# Editing a minibinder against a bacterial HEAT repeat protein

The target is a bacterial HEAT repeat domain-containing protein, or possibly one domain of it. The site is a largely helical surface where nonpolar side chains lie among charged and polar ones.

Target sequence: MELNQSEFRKRFKNSPVLRTKRRGLLRNVAIALGNWGNPKAIPALEQGLLDQEPLIRSHSAWGLGQVATKKAYDILENALTSEEDPQVLEEIREALFAFKEKKDPIL

Starting binder, 84 residues: SEDEISDKAVDLMVALMEIALGIDEEDEEEIEDKLEEVMKEIAKVMKKIEEKAKDDPEKKRKLLEKLAEIMNFIEIFVELVEDD

The predicted pose of the binder on its target:
């Protein structure tokens, strides 16, 4: 049991192909959730903002910008203070700009 | 209603994202159990679409497009987990 769990983690951790597939899957799921625009996606997209992969963080930020609620805005503003990747920061700023253009956040 | 079915589709996609975010922290059996639960819920949503949207082809089409997107991601996810 412990060995089986350890073997699975080692296989995934040491496979560039599996990490690439995970990254692509999460990118596309975040895009789909952003396109759908439902606020129920906010907790998952917020969790995606903390992922180790900057591609997932940037698309999660884009998704939050598409959901476009006050809560999504607050999450994006907080992310500005801790994010260090320039491309992710650019995406966060663009999402915040789009939100500001609407004047009133609407769900 | 359309809102109820659409919300359920979002719940399923959210569940997929949450499972994928944790894939490298959970064992394979736990991930497979969560994916099986999602697939069971998809079957229920498909039945509801046939019952509640049968008289509105545009509504039916939009809901089925969301489910198709979810099913495509499940297929990719299964390949990722079952890489045999």
């Amino acid at each position: 049991m412990e060995l089986n769990q350890s073997e699975f983690r080692k296989r995934f951790k040491n496979s560039p192909v599996l990490r690439t597939k995970r990254r692509g899957l999460l990118r596309n799921v975040a895009i789909a959730l952003g396109n759908w625009g439902n606020p129920k996606a906010i907790p998952a997209l917020e969790q995606g903002l903390l992922d180790q992969e900057p591609l997932i963080r940037s698309h999660s930020a884009w998704g939050l910008g598409q959901v476009a609620t006050k809560k999504a805005y607050d999450i994006l503003e907080n992310a500005l203070t801790s994010e260090e990747d320039p491309q992710v920061l650019e995406e966060i700023r663009e999402a915040l700009f789009a939100f500001k253009e609407k004047k009133d956040p609407i769900l | 209603s359309e809102d109820e079915i659409s919300d359920k589709a979002v719940d399923l996609m959210v569940a997929l994202m949450e499972i994928a975010l944790g894939i490298d922290e959970e064992d394979e059996e736990e991930i497979e159990d969560k994916l099986e639960e999602v697939m069971k819920e998809i079957a229920k949503v498909m039945k509801k679409i046939e019952e509640k949207a049968k008289d509105d082809p545009e509504k039916k089409r939009k809901l089925l497009e969301k489910l198709a997107e979810i099913m495509n991601f499940i297929e990719i996810f299964v390949e990722l987990v079952e890489d045999d």

All structures and outcomes here come from computer modelling and remain untested by experiment.

The binder's first helix crosses target Leu26, Val29, Leu33 and Ala44, and its third runs along target Leu25 and Trp36. Each mutant is built from and compared with the working design, the best binder so far. Edited residues always belong to the binder.

## D24E, E69S and F77Y

Loop residue Asp24 touches target Phe12. In the third helix, Glu69 lies against and hydrogen-bonds to target Trp36, and Phe77 meets target Leu25. Predicted binding falls sharply, and the edits are dropped.

The binder shifts. Glu24 forms a salt bridge with target Arg19, Tyr77 moves to target Leu18, and Ser69 has no lasting contact. Serine is probably too short to reach the tryptophan, though any of the edits could contribute.

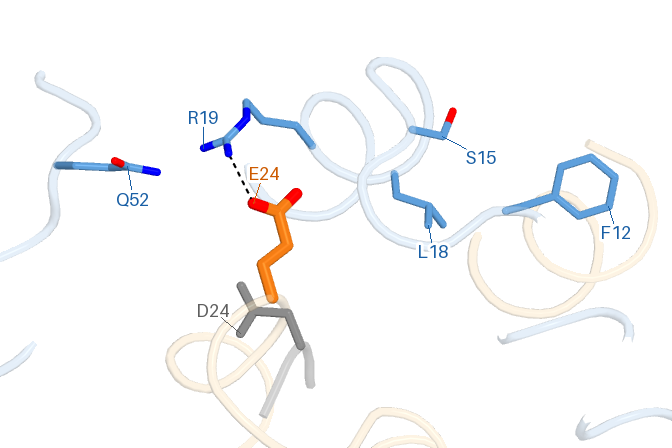
D24E near target Phe12 and Arg19, with the old side chain gray, the new one orange and target residues blue. Dashes in these pictures mark polar contacts in a single prediction; the text counts only contacts that most of the models share.

## D24N and L80F

Asp24 touches target Phe12, while Leu80, late in the third helix, contacts target Phe12, Lys21 and Arg22. In this mutant, the modelled hold on the target is weaker, and the working design stands.

Asn24 only grazes the target, and Phe80 keeps just target Lys21. Removing a negative charge near target Arg22 may be costly, or the rigid ring may fit poorly.

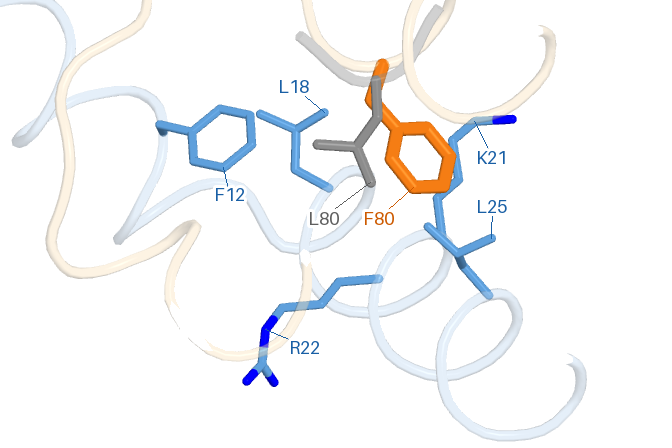
L80F with target Phe12, Lys21, Arg22 and Leu25.

## V10M, M13V and L21M

In the first helix, Val10 touches target Trp36 and Asn38, and Met13 touches target Val29, Leu33 and Trp36. Leu21 meets target Leu26, Gln47, Gly48 and Asp51, its backbone hydrogen-bonding to target Arg22. The short version is much worse predicted binding, so nothing is kept.

Met10 adds target Leu33, but Val13 loses target Val29, and Met21 loses target Gly48 and Asp51. All three remain nonpolar, suggesting that shape matters as well as hydrophobicity.

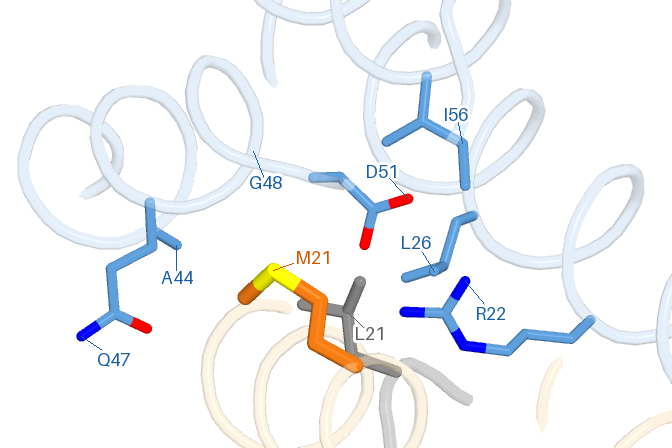
L21M among target Leu26, Gln47, Gly48 and Asp51.

## F73Y and V81P

In the third helix, Phe73 rests against target Leu25, Asn28, Val29 and Ala32, while Val81 skims target Arg11. Predicted binding moves downward, and both edits are discarded.

Tyr73 hydrogen-bonds to target Asn28 but leaves target Val29 and Ala32, and the shifted binder loses its Asp7 contacts. The hydroxyl may displace the ring from a nonpolar seat. Pro81, which makes no stable contact, could also distort the helix end.

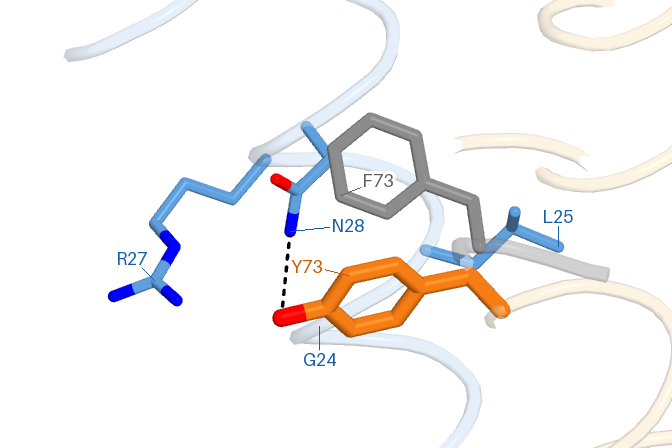
F73Y near target Leu25 and Asn28, with the old binder laid onto the new pose.

## L21Q, D27E and E28K

Leu21 fills the space by target Leu26 and Gly48, loop residue Asp27 touches target Gln5, and Glu28 in the second helix touches target Phe8. This mutant's computed grip is far weaker, and it is set aside.

Gln21 keeps the backbone bond but otherwise touches only target Leu26, and Lys28 hardly reaches target Phe8. Binder Met17 also loses target Leu33 and Leu45. A new salt bridge from Glu27 to target Arg9 apparently cannot offset the looser packing.

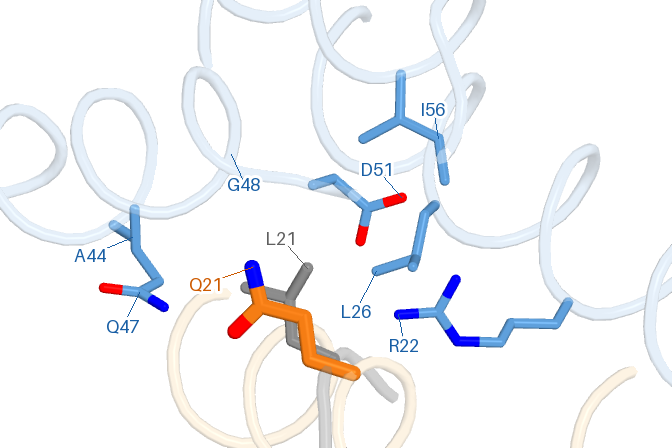
L21Q with target Arg22, Leu26, Gln47 and Gly48.

## D7E, I31A and E69A

Asp7, early in the first helix, hydrogen-bonds to target Asn38 and touches target Lys40. Ile31 in the second helix contacts target Phe8, and Glu69 contacts target Trp36. Much poorer binding is expected, and the working design is retained.

Glu7 keeps the hydrogen bond and adds a salt bridge to target Lys40, but neither alanine holds a contact. Uncovering the target's aromatic rings is a plausible cost, and losing Ile31 might also loosen the binder's fold.

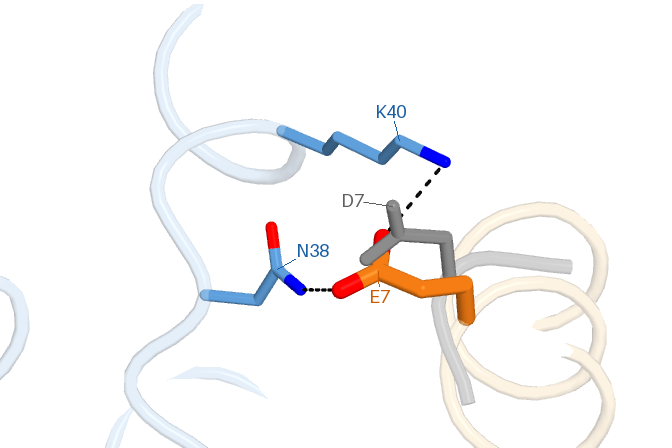
D7E beside target Asn38 and Lys40.

## V14S, I23V and L80I

Val14 in the first helix touches target Ala41, loop residue Ile23 touches target Phe12 and Arg22, and Leu80 meets those two and target Lys21. Predicted binding moves upward, and this mutant becomes the working design.

Ser14 makes only glancing contact, Val23 keeps its partners, and Ile80 now lies against target Lys21 and Leu25. Binder Val10 gains target Lys40 and Ala41, and binder Glu18 gains target Ala44. A smaller residue at 14 may let the helix settle closer, but no single edit can be credited.

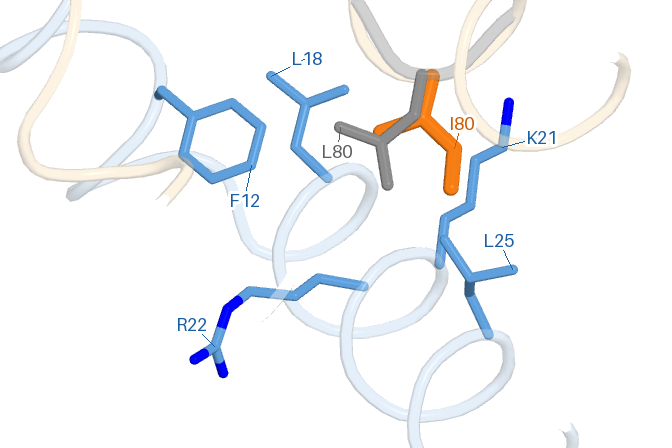
L80I with target Phe12, Lys21, Arg22 and Leu25.

## M17F and V23M

Met17 projects from the first helix toward target Val29, Leu33, Ala44 and Leu45, while Val23 touches target Phe12 and Arg22. The modelled hold is stronger, and both edits join the working design.

Phe17 keeps the methionine's partners and adds target Leu26, Ala30 and Gly48, so its ring probably fills this nonpolar pocket more completely. Met23 retains the valine's contacts and may share the credit. Hydrogen bonds also appear from binder Asp24 to target Gln52 and from the backbone of binder Asp83 to target Arg11.

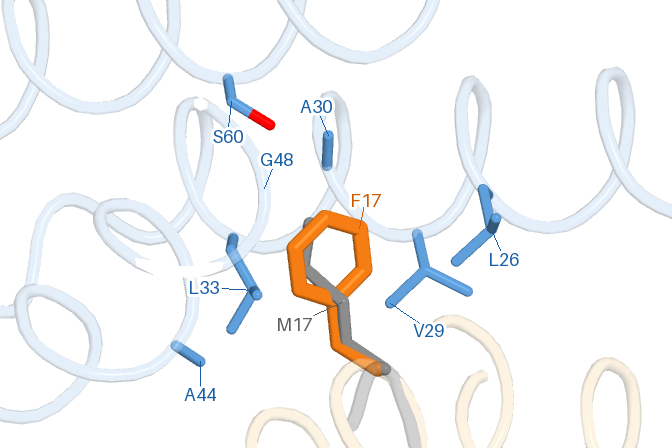
M17F among target Leu26, Val29, Ala30, Leu33, Ala44 and Gly48.

## A9W, E26M and E69V

Ala9 in the first helix brushes target Trp36, loop residue Glu26 brushes target Phe8, and Glu69 both touches and hydrogen-bonds to that tryptophan. In short, little change in binding is predicted, and the edits are not adopted.

Trp9 remains marginal and Met26 makes no lasting contact. Val69 loses the hydrogen bond but still lies against target Trp36, unlike serine or alanine. Covering the ring may therefore matter more than bonding to it.

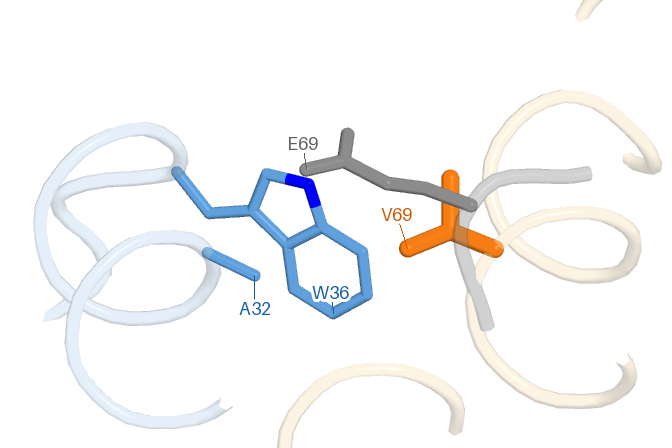
E69V beside target Ala32 and Trp36.

## S6E and D83N

Ser6 in the first helix has no regular partner. Asp83, in the tail, forms a salt bridge with target Lys21 and a backbone hydrogen bond with target Arg11. Predicted binding stays about level, leaving the working design in place.

Glu6 just reaches target Asn38, Asn83 loses both interactions, and binder Asp84 gains target Leu18. Polar contacts on a tail may be worth little because water competes for them.

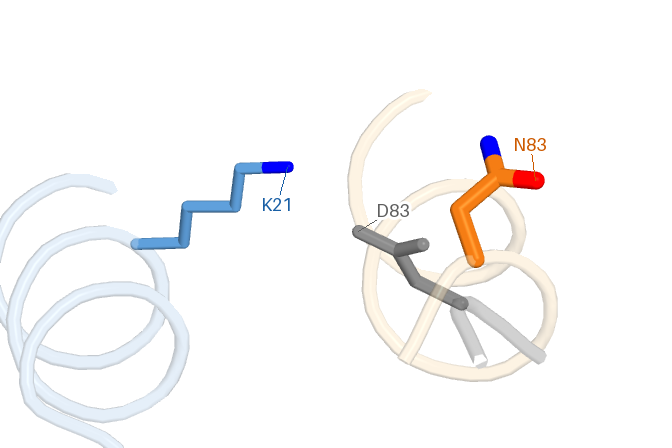
D83N near target Lys21.

## S14F, E18K and E28K

In the first helix, Ser14 lightly touches target Leu33, Lys40, Ala41 and Ala44, and Glu18 rests against target Ala44 and Gln47. Glu28 skims target Phe8. The expected hold is far weaker, and the mutant is rejected.

No reliable binding arrangement emerges, so its contacts are unknown. Phenylalanine may be too bulky for position 14, and the two charge reversals may disfavor a site rich in lysine and arginine.

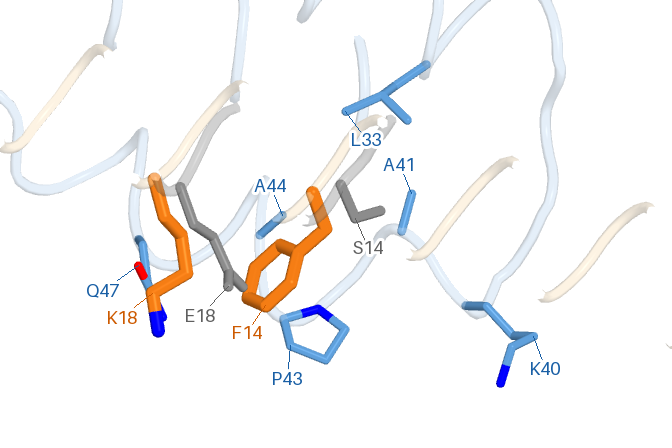
S14F and E18K near target Lys40, Ala41, Ala44 and Gln47, with the mutant laid onto the earlier design's pose.

## E18A and E28V

Glu18 contacts target Ala44 and Gln47, and Glu28 lies just within reach of target Phe8. The prediction is essentially unchanged binding, so neither edit is carried forward.

Ala18 only grazes target Gln47, Val28 settles against target Phe8, and binder Asp27 loses target Gln5. Neither glutamate seems essential, although small gains and losses could be cancelling.

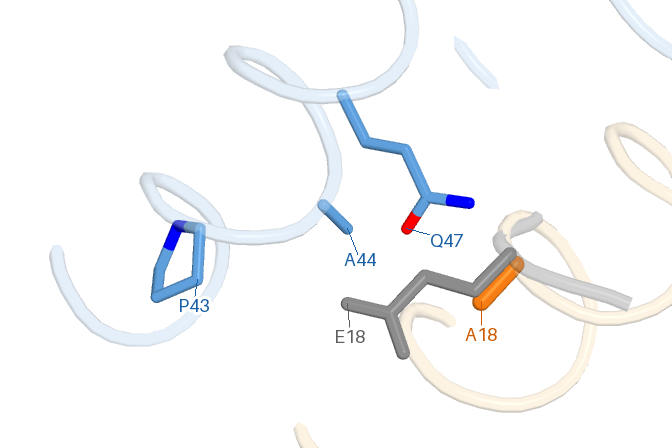
E18A facing target Pro43, Ala44 and Gln47.

## D7M, A20I and D84V

Asp7 engages target Asn38 and Lys40, Ala20 in the first helix touches target Leu26, and terminal Asp84 forms a salt bridge with target Arg11. Predicted binding shows no clear movement, and the working design stays.

Met7 keeps only target Lys40, Ile20 adds target Leu25, and Val84 meets target Phe8, Phe12 and Leu18. The added nonpolar contact may simply balance the lost polar bonds.

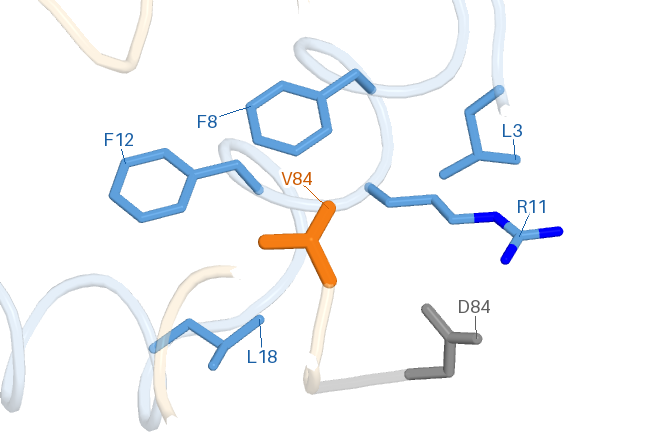
D84V near target Phe8, Arg11, Phe12 and Leu18, with the old binder laid onto the new pose.

## D11Y, F17W and I80Q

Asp11 in the first helix forms a salt bridge with target Lys40, Phe17 occupies the pocket around target Val29 and Ala44, and Ile80 touches target Lys21 and Leu25. The computed hold is much weaker, and the edits are abandoned.

The model cannot place this binder with confidence. Tryptophan may overfill the pocket, but the lost charge at 11 and the polar residue at 80 are also possible causes.

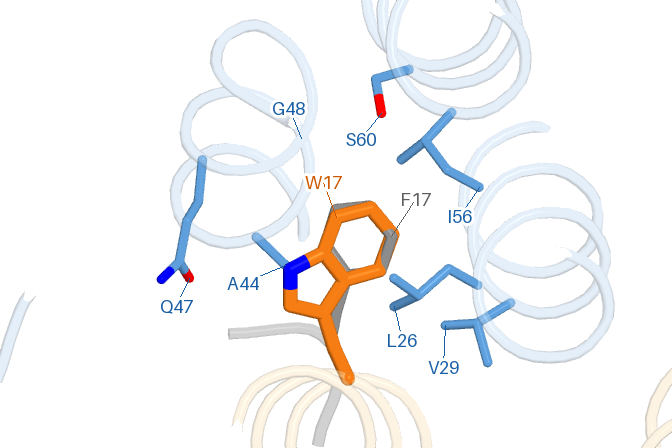
F17W with target Leu26, Val29, Ala44 and Gly48.

## F17M, L21K and I70F

Phe17 and Leu21 both contact target Leu26 and Gly48, while Ile70 in the third helix touches target Trp36. The upshot is far worse predicted binding, and none of the edits is kept.

The binder's position is too uncertain to assign contacts. Methionine at 17 was compatible with a defined complex earlier, so that reversal alone is an unlikely explanation. Lys21 may bring charge into a nonpolar contact, or Phe70 may crowd the tryptophan.

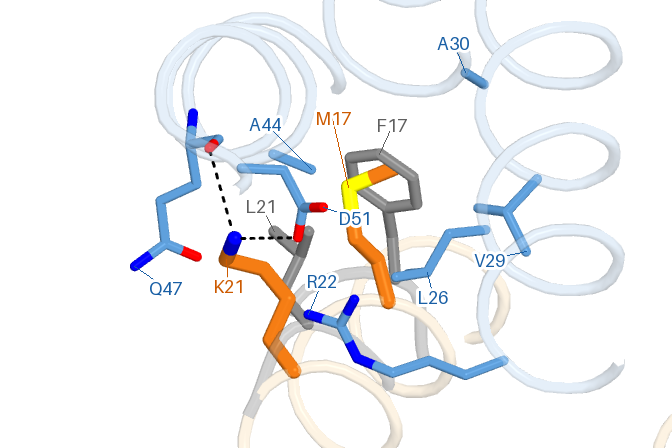
F17M and L21K near target Arg22, Leu26, Val29 and Asp51.

## D27P and D84N

Asp27 touches target Gln5, and Asp84 pairs with target Arg11. Predicted binding holds roughly steady, and the working design is unchanged.

Pro27 has no persistent contact, and Asn84 trades the salt bridge for contact with target Leu18. Both positions appear peripheral.

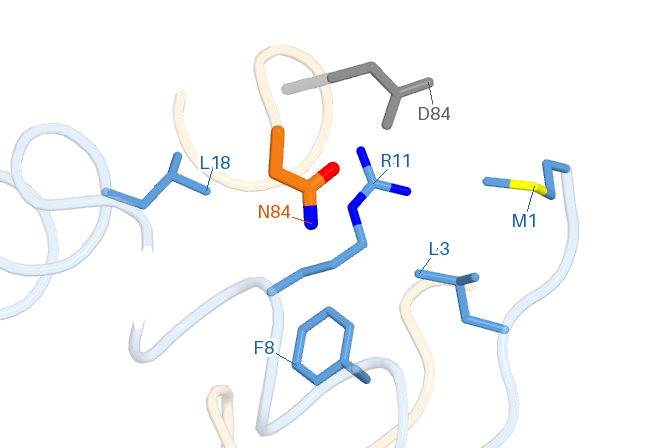
D84N near target Arg11 and Leu18.

## What the predictions favor

The best design carries V14S, M17F, I23M and L80I. It is predicted to bind better than the starting binder, with a confidently modelled interface.

Final binder: SEDEISDKAVDLMSALFEIALGMDEEDEEEIEDKLEEVMKEIAKVMKKIEEKAKDDPEKKRKLLEKLAEIMNFIEIFVEIVEDD

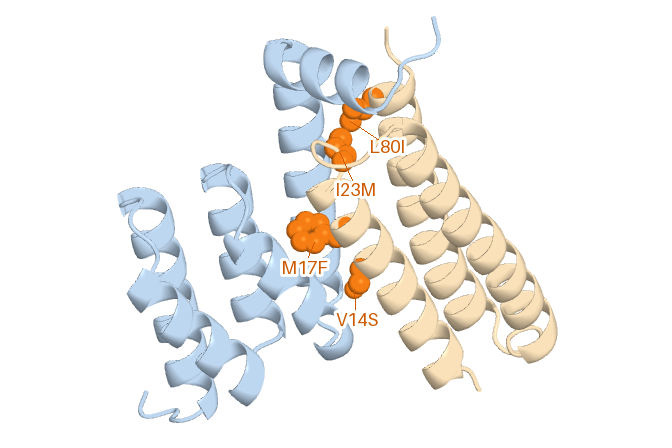
The final complex, with the target pale blue, the binder pale orange and side chains that differ from the start as orange spheres.

Every mutant combines edits, so preferences at single positions are inferences. The predictions favor a closely fitted nonpolar center. On the binder's first helix, that means phenylalanine at 17 in the pocket lined by target Leu26, Val29, Leu33 and Ala44, leucine at 21, methionine at 13 and a small residue at 14. Binder Met23 covers target Phe12 and Arg22.

On the third helix, they favor binder Phe73, Phe77 and Ile80 along target Leu25. Target Trp36 is best kept covered by binder Val10, Ile70 and a residue at 69 that reaches it, such as glutamate or valine. Binder Asp11 and Asp24 complement target Lys40 and Arg22, while the charges at binder positions 7, 18, 27, 28, 83 and 84 appear dispensable.

The predictions argue against bulk at binder position 14, tryptophan at 17, replacing Leu21, serine or alanine at 69, hydroxyls on the rings at 73 and 77, and turning acidic residues into lysine. They also discourage giving up central packing for a new salt bridge or hydrogen bond.